# Mutations in a minibinder against a NUDIX hydrolase

The target was a NUDIX hydrolase from Actinomycetota.

Target sequence: MVDDERVTIKHATASAFVFCCLPAGWRIGLIVHPIFGRLMLPGGHVEPEESAPEAALREVTEESGLSVRLVAGPAARLPSGFPQSAVRVPPPWWILEQPIPADHHLAQPHLHIDHLYVAVADSPEPVSAAAHPFGWHSAAGLAGLPMFADTRMLAGALFGWLAEPGGLAGCAGDLAADGGAGI

Starting binder sequence: SEKVYYSDDIEYDLDRGILLFEEDFPGYSFKPEVEEGIDDDGEEYLFVIVTMYDKDGNEVDEKEFDFYKRR

Folding the sequences together gives this model.
Amino acid sequence: MVDDERVTIKHATASAFVFCCLPAGWRIGLIVHPIFGRLMLPGGHVEPEESAPEAALREVTEESGLSVRLVAGPAARLPSGFPQSAVRVPPPWWILEQPIPADHHLAQPHLHIDHLYVAVADSPEPVSAAAHPFGWHSAAGLAGLPMFADTRMLAGALFGWLAEPGGLAGCAGDLAADGGAGI
Amino acid sequence: SEKVYYSDDIEYDLDRGILLFEEDFPGYSFKPEVEEGIDDDGEEYLFVIVTMYDKDGNEVDEKEFDFYKRR
């Protein structure tokens, strides 16, 4: 019996950039990979009964124990009066296809269609047991950490967005020390 | 040693972990294999073998890991 494999298999995945406003400023939350010990976003496969944003929220809670909410990104708005027969779900900030290498034992290569969300934890404290070690990192603290280059670049862009007026403002760094000298 | 636990998505964890190591070791490749096992206490676990290959396809290293499903 000869199998003719001509199609790259694509699996939907979801990941989340999790932020928390600590007294010293914004921090990003990263898990430690259970096998390779490297830092990465919480994430996993989208299961048959869930949407990508539901998978992102589930994976964050399972892997970090945190309670979080999704942050809306720059997505086009639906027209007023849009029919309610379809349920709108939060769109991802990015969708990236990540090839997963095949080796000589695998029948076909595959890839992850990764749906990237942004989330905020109102508290840095877990509400349930975490499946993976999890830690908070400053923007400066990401330099030199063993993590994907694209994740580091996107995290940097998001830290920049958080610092801009009109975003999730209210977690400025040490502005009180700067402003307190004037009074 | 202490048992290591994984979430319910070991395949995702392996796929993403391999990418991290291939980024750190350019030109090398890694192959995970997963087998089921039972420890001396009767607990089920996944036995993971990660084989490292050089640029010519020769096996140059192998690491073994035991992972238990979180209850």

All structures and binding outcomes below were computational predictions, and none was measured.

## Y12->H

Binder Y12, in the first helix, lay against target T13, G43, G44, H45 and H112 and hydrogen-bonded to target S15. With Y12->H in place, the binder was predicted to fall far short of the starting design, which remained the running best. No reliable bound pose emerged. The smaller, more polar histidine probably could neither fill the tyrosine's space nor reach as far as its hydroxyl.

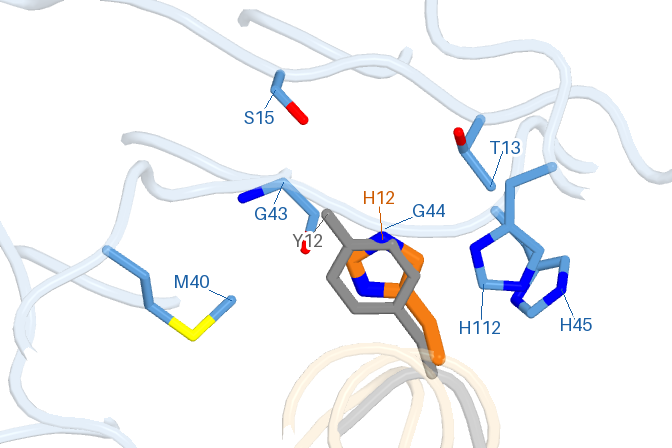
Y12->H (old side chain gray, new orange) is shown with target residues in blue, including T13, S15, H45 and H112. Only one of the repeated predictions is pictured each time, with dashes for its possible hydrogen bonds; only those that persist from model to model count as bonds in the text.

## D9->V and I18->F

Binder loop residue D9 hydrogen-bonded to the backbone and side chain of target H45, while helical I18 touched target F36. Following D9->V and I18->F, the complex showed severely impaired predicted binding, and both mutations were dropped. The binder could not be placed with confidence. Lost hydrogen bonds or crowding by the aromatic ring could have been responsible.

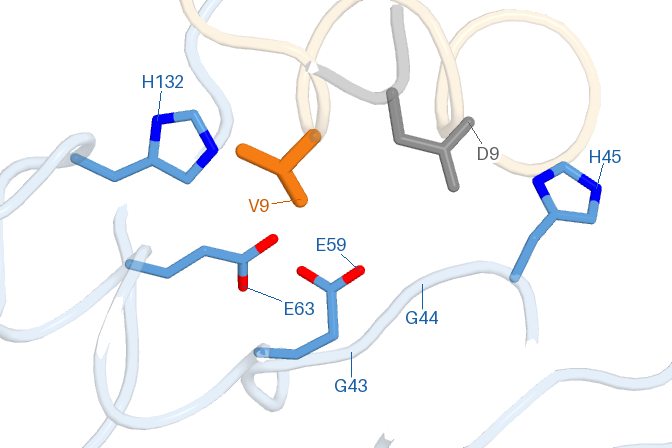
D9->V is overlaid on the earlier design's pose, with target H45, E59, E63 and H132.

## L14->F and D15->E

In the binder helix, L14 contacted target I35, and D15 rested against target I100 and hydrogen-bonded to target H110 and H112. Compared with the running best, L14->F and D15->E produced looser predicted binding and were discarded. The resulting pose was uncertain. The longer glutamate may have fitted the histidines poorly, or phenylalanine may have been too bulky.

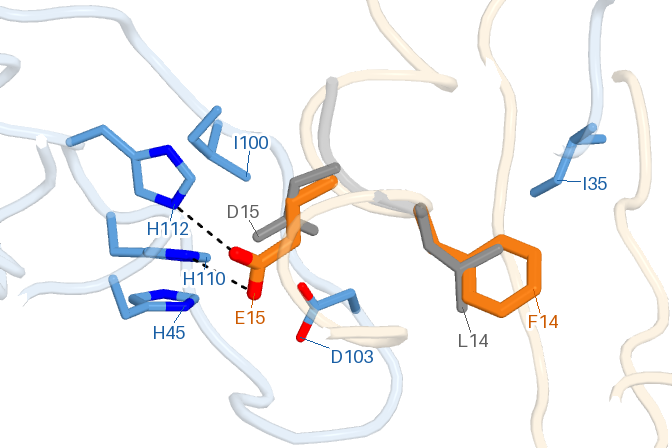
L14->F and D15->E are shown with target I35, I100, H110 and H112.

## L20->I

Binder helix residue L20 sat against target R38, M147 and F148. The computed change for L20->I was an increase in binding, and this design became the running best. I20 kept target R38 and F148, left M147 and reached H33 and F36. Elsewhere, binder F30 met target F36, and binder D15 settled against target H110. Branching nearer the backbone apparently suited this largely aromatic patch.

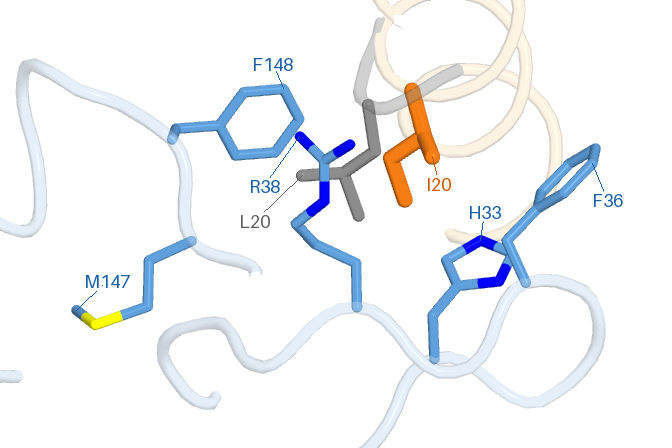
L20->I is shown with target H33, F36, R38, M147 and F148.

## G17->I and E22->Q

On the same helix, binder G17 only grazed target H33 and F36, and binder E22 touched target P101. When G17->I and E22->Q were introduced, predicted affinity improved, and both were carried forward.

I17 packed against target H33 and F36, while Q22 stayed on target P101. The pose shifted, giving binder R16 a salt bridge to target E63 and a hydrogen bond to the target L41 backbone, while binder D9 and D13 lost backbone-mediated bonds to target H45 and H33, respectively. Filling the space beside glycine with a hydrophobic group was a plausible cause, although neither mutation was tested alone.

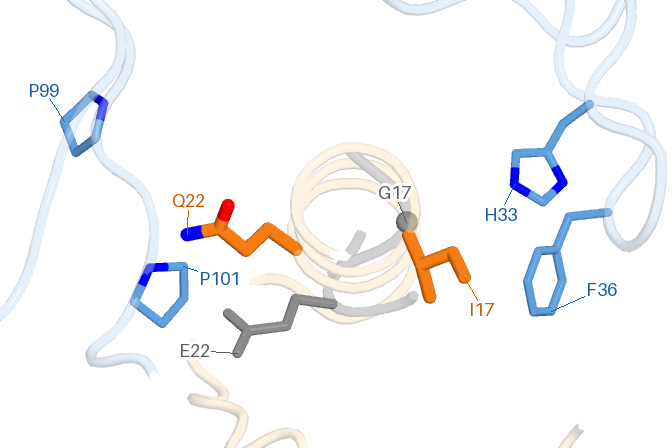
G17->I and E22->Q are shown with target H33, F36, P99 and P101.

## D9->Q and L19->Q

Binder D9 still hydrogen-bonded to target H45, and binder L19 lay against target Q98, I100 and F148. The expected effect of D9->Q with L19->Q was weaker binding, so neither was kept. Q9 bonded to target E47 instead of H45, and Q19 lost target Q98. The cost may have come from leaving the histidine or from placing an amide against hydrophobic side chains.

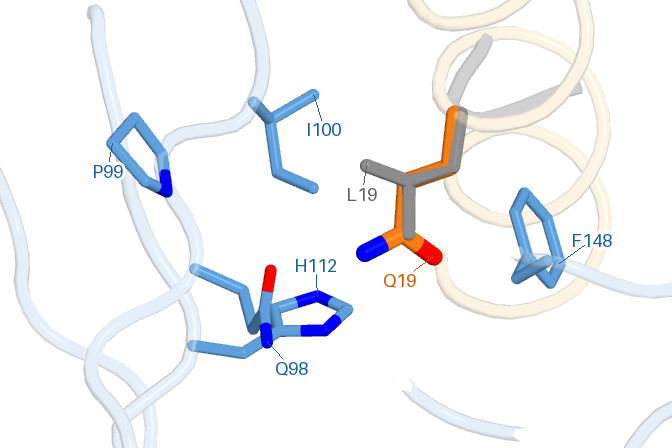
L19->Q is shown with target Q98, I100 and F148.

## Y5->V

Binder Y5, in the first strand, had no consistent contact with the target. With Y5->V in place, the binder roughly matched the running best in predicted binding, and the mutation was not adopted. V5 touched target P34 and I35, but this added packing seemed to bring little net benefit.

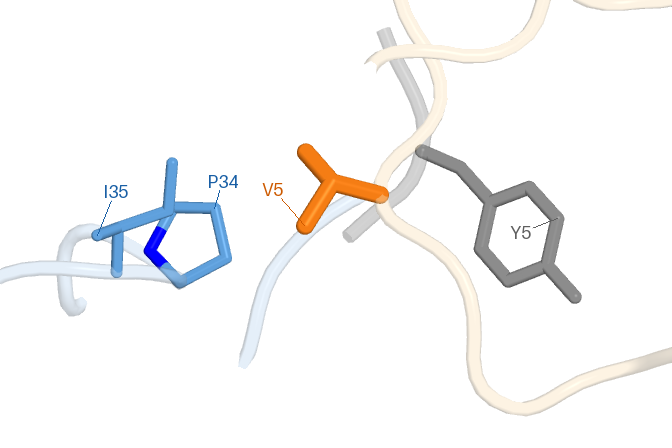
Y5->V is shown with target P34 and I35.

## R16->K and F21->Q

Binder R16 lay on target M40, hydrogen-bonded to the target backbone at L41 and G43, and paired with target E63. Binder F21 touched target F36. Following R16->K and F21->Q, the modelled complex showed impaired binding, and the running best stood.

K16 retained only target M40, and Q21 made no lasting contact. Lysine preserved the charge but probably could not reproduce the hydrogen bonding of arginine's broad guanidinium group. The lost aromatic contact may also have mattered.

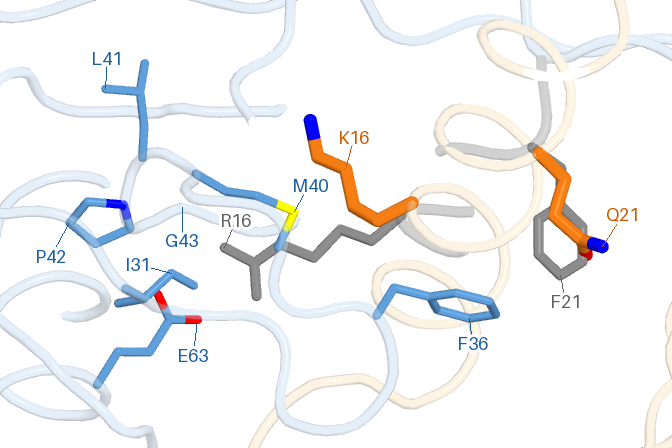
R16->K and F21->Q are shown with target F36, M40, L41, G43 and E63.

## E11->L and D15->I

Early in the binder helix, E11 brushed target H11 and H45, while D15 touched target I100 and hydrogen-bonded to target H110 and H112. Relative to the running best, E11->L and D15->I produced much looser predicted binding and were rejected.

L11 rested on target H45 and I15 on target I100 and H112, but the aspartate's hydrogen bonds vanished. Binder D9 and D13 also approached the like-charged target E59 and E63. Hydrophobic contact appeared to be a poor substitute for polar bonds to the histidines.

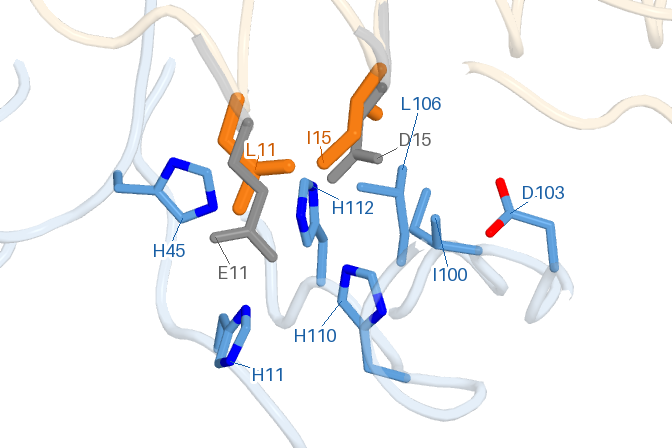
E11->L and D15->I are shown with target H11, H45, I100, H110 and H112.

## I20->F

Binder I20 was nestled among target H33, F36, R38 and F148. When I20->F was introduced, predicted affinity worsened, so isoleucine stayed. F20 touched the same residues, so the contacts alone did not explain the loss. The larger, flat ring may have fitted less well.

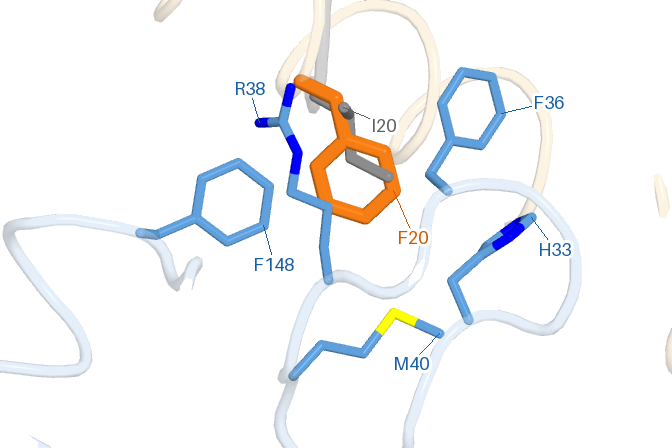
I20->F is shown with target H33, F36, R38, M40 and F148.

## I18->V and I20->E

Binder I18 now contacted target I100 and P101, and binder I20 occupied the aromatic patch beside target R38. The expected effect of I18->V with I20->E was much weaker binding, and both were dropped.

V18 lost target I100. E20 formed a salt bridge with target R38 but lost target H33, and binder E23 lost its bond to the target A149 backbone. The salt bridge probably did not repay the cost of desolvating a carboxylate among aromatic rings, and the shorter valine may have added to the loss.

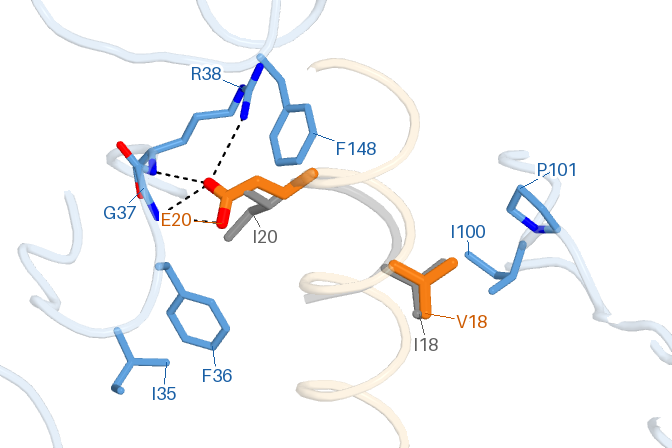
I18->V and I20->E are shown with target F36, R38, I100, P101 and F148.

## P32->Q and V34->A

In the binder's second strand, P32 skimmed target A102, and V34 had no stable target contact. The computed change in binding for P32->Q and V34->A was essentially none, leaving the running best in place. Q32 only brushed target A102, H104 and H105, and A34 remained out of contact. Both positions seemed peripheral.

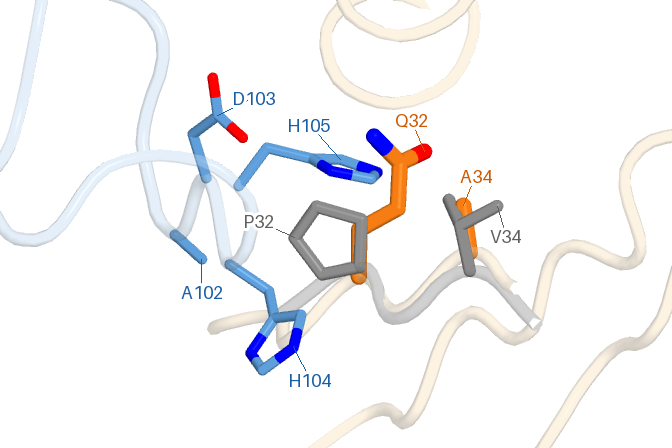
P32->Q and V34->A are shown with target A102, D103, H104 and H105.

## D15->N and R16->K

Binder D15 hydrogen-bonded to target H110 and H112, and binder R16 engaged target M40, L41, G43 and E63. With D15->N and R16->K in place, the binder was predicted to underperform the running best, and neither was retained.

N15 kept the bond to target H112 but lost H110, and K16 again touched only target M40. New hydrogen bonds from binder E11 to target H45, H110 and H112 did not compensate. Even conservative replacements seemed to disturb this polar network, though their separate costs were unresolved.

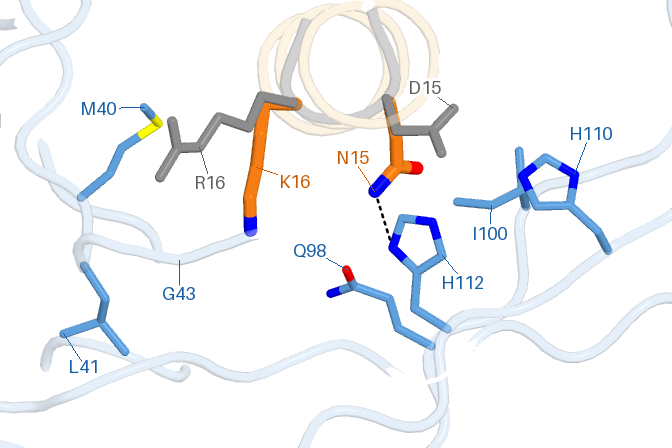
D15->N and R16->K are shown with target M40, L41, G43, H110 and H112.

## Y5->V and I49->T

Neither binder Y5 nor I49, in the third strand, touched the target consistently. Following Y5->V and I49->T, the complex showed improved predicted binding, and this design became the running best.

V5 lay against target I35, while T49 made no stable contact. Because Y5->V alone had been about neutral, I49->T appeared to contribute, either by itself or together with the valine. The contacts did not reveal how.

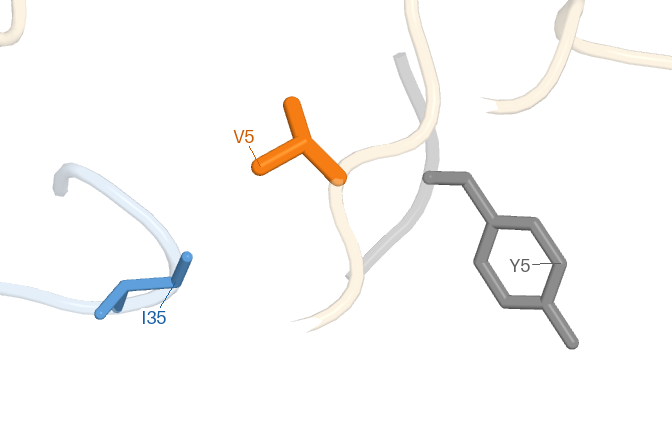
Y5->V is shown with target I35.

## E23->Q

Late in the helix, binder E23 formed a salt bridge with target R38, touched target F148 and hydrogen-bonded to the target A149 backbone. Compared with the running best, E23->Q produced roughly equivalent predicted binding and was not kept. Q23 stayed on target F148 and hydrogen-bonded to target R38 and the M147 backbone, suggesting that neutral bonds could stand in for the charge pair.

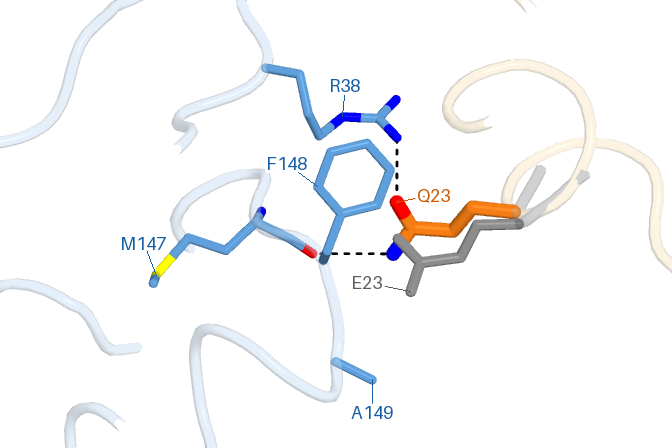
E23->Q is shown with target R38, M147, F148 and A149.

## Y5->V, G17->I, L20->I, E22->Q and I49->T together

The best design overall carried these five mutations. It was predicted to bind far better than the starting design, with a confidently modelled interface.

Final binder sequence: SEKVVYSDDIEYDLDRIILIFQEDFPGYSFKPEVEEGIDDDGEEYLFVTVTMYDKDGNEVDEKEFDFYKRR

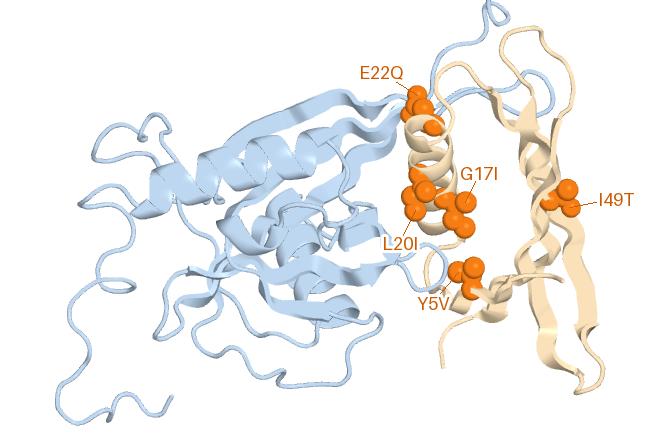
The final complex is shown with the target pale blue, the binder pale orange and the side chains that differ from the start as orange spheres.

The predictions favored an interface carried by the binder's first helix. Toward its start, they favored Y12 against target G43, G44 and H45, D15 bonded to target H110 and H112, and R16 reaching target E63 and the L41 backbone, with loop residue D9 bonded to target H45. Every design that replaced one of these binder residues fared worse, although only Y12 was changed alone.

Farther along the helix, the predictions favored aliphatic side chains: most clearly I20 among target H33, F36, R38 and F148 and, from paired mutations, I17 on target F36, I18 on target I100 and P101, and L19 on target I100 and F148. Binder V5 with T49 was also favored, while positions 23, 32 and 34 tolerated the changes tried. The predictions argued against histidine at binder position 12 and phenylalanine at 20 and, less directly, against polar or charged groups at 19 to 21 and even close analogues of D15 and R16.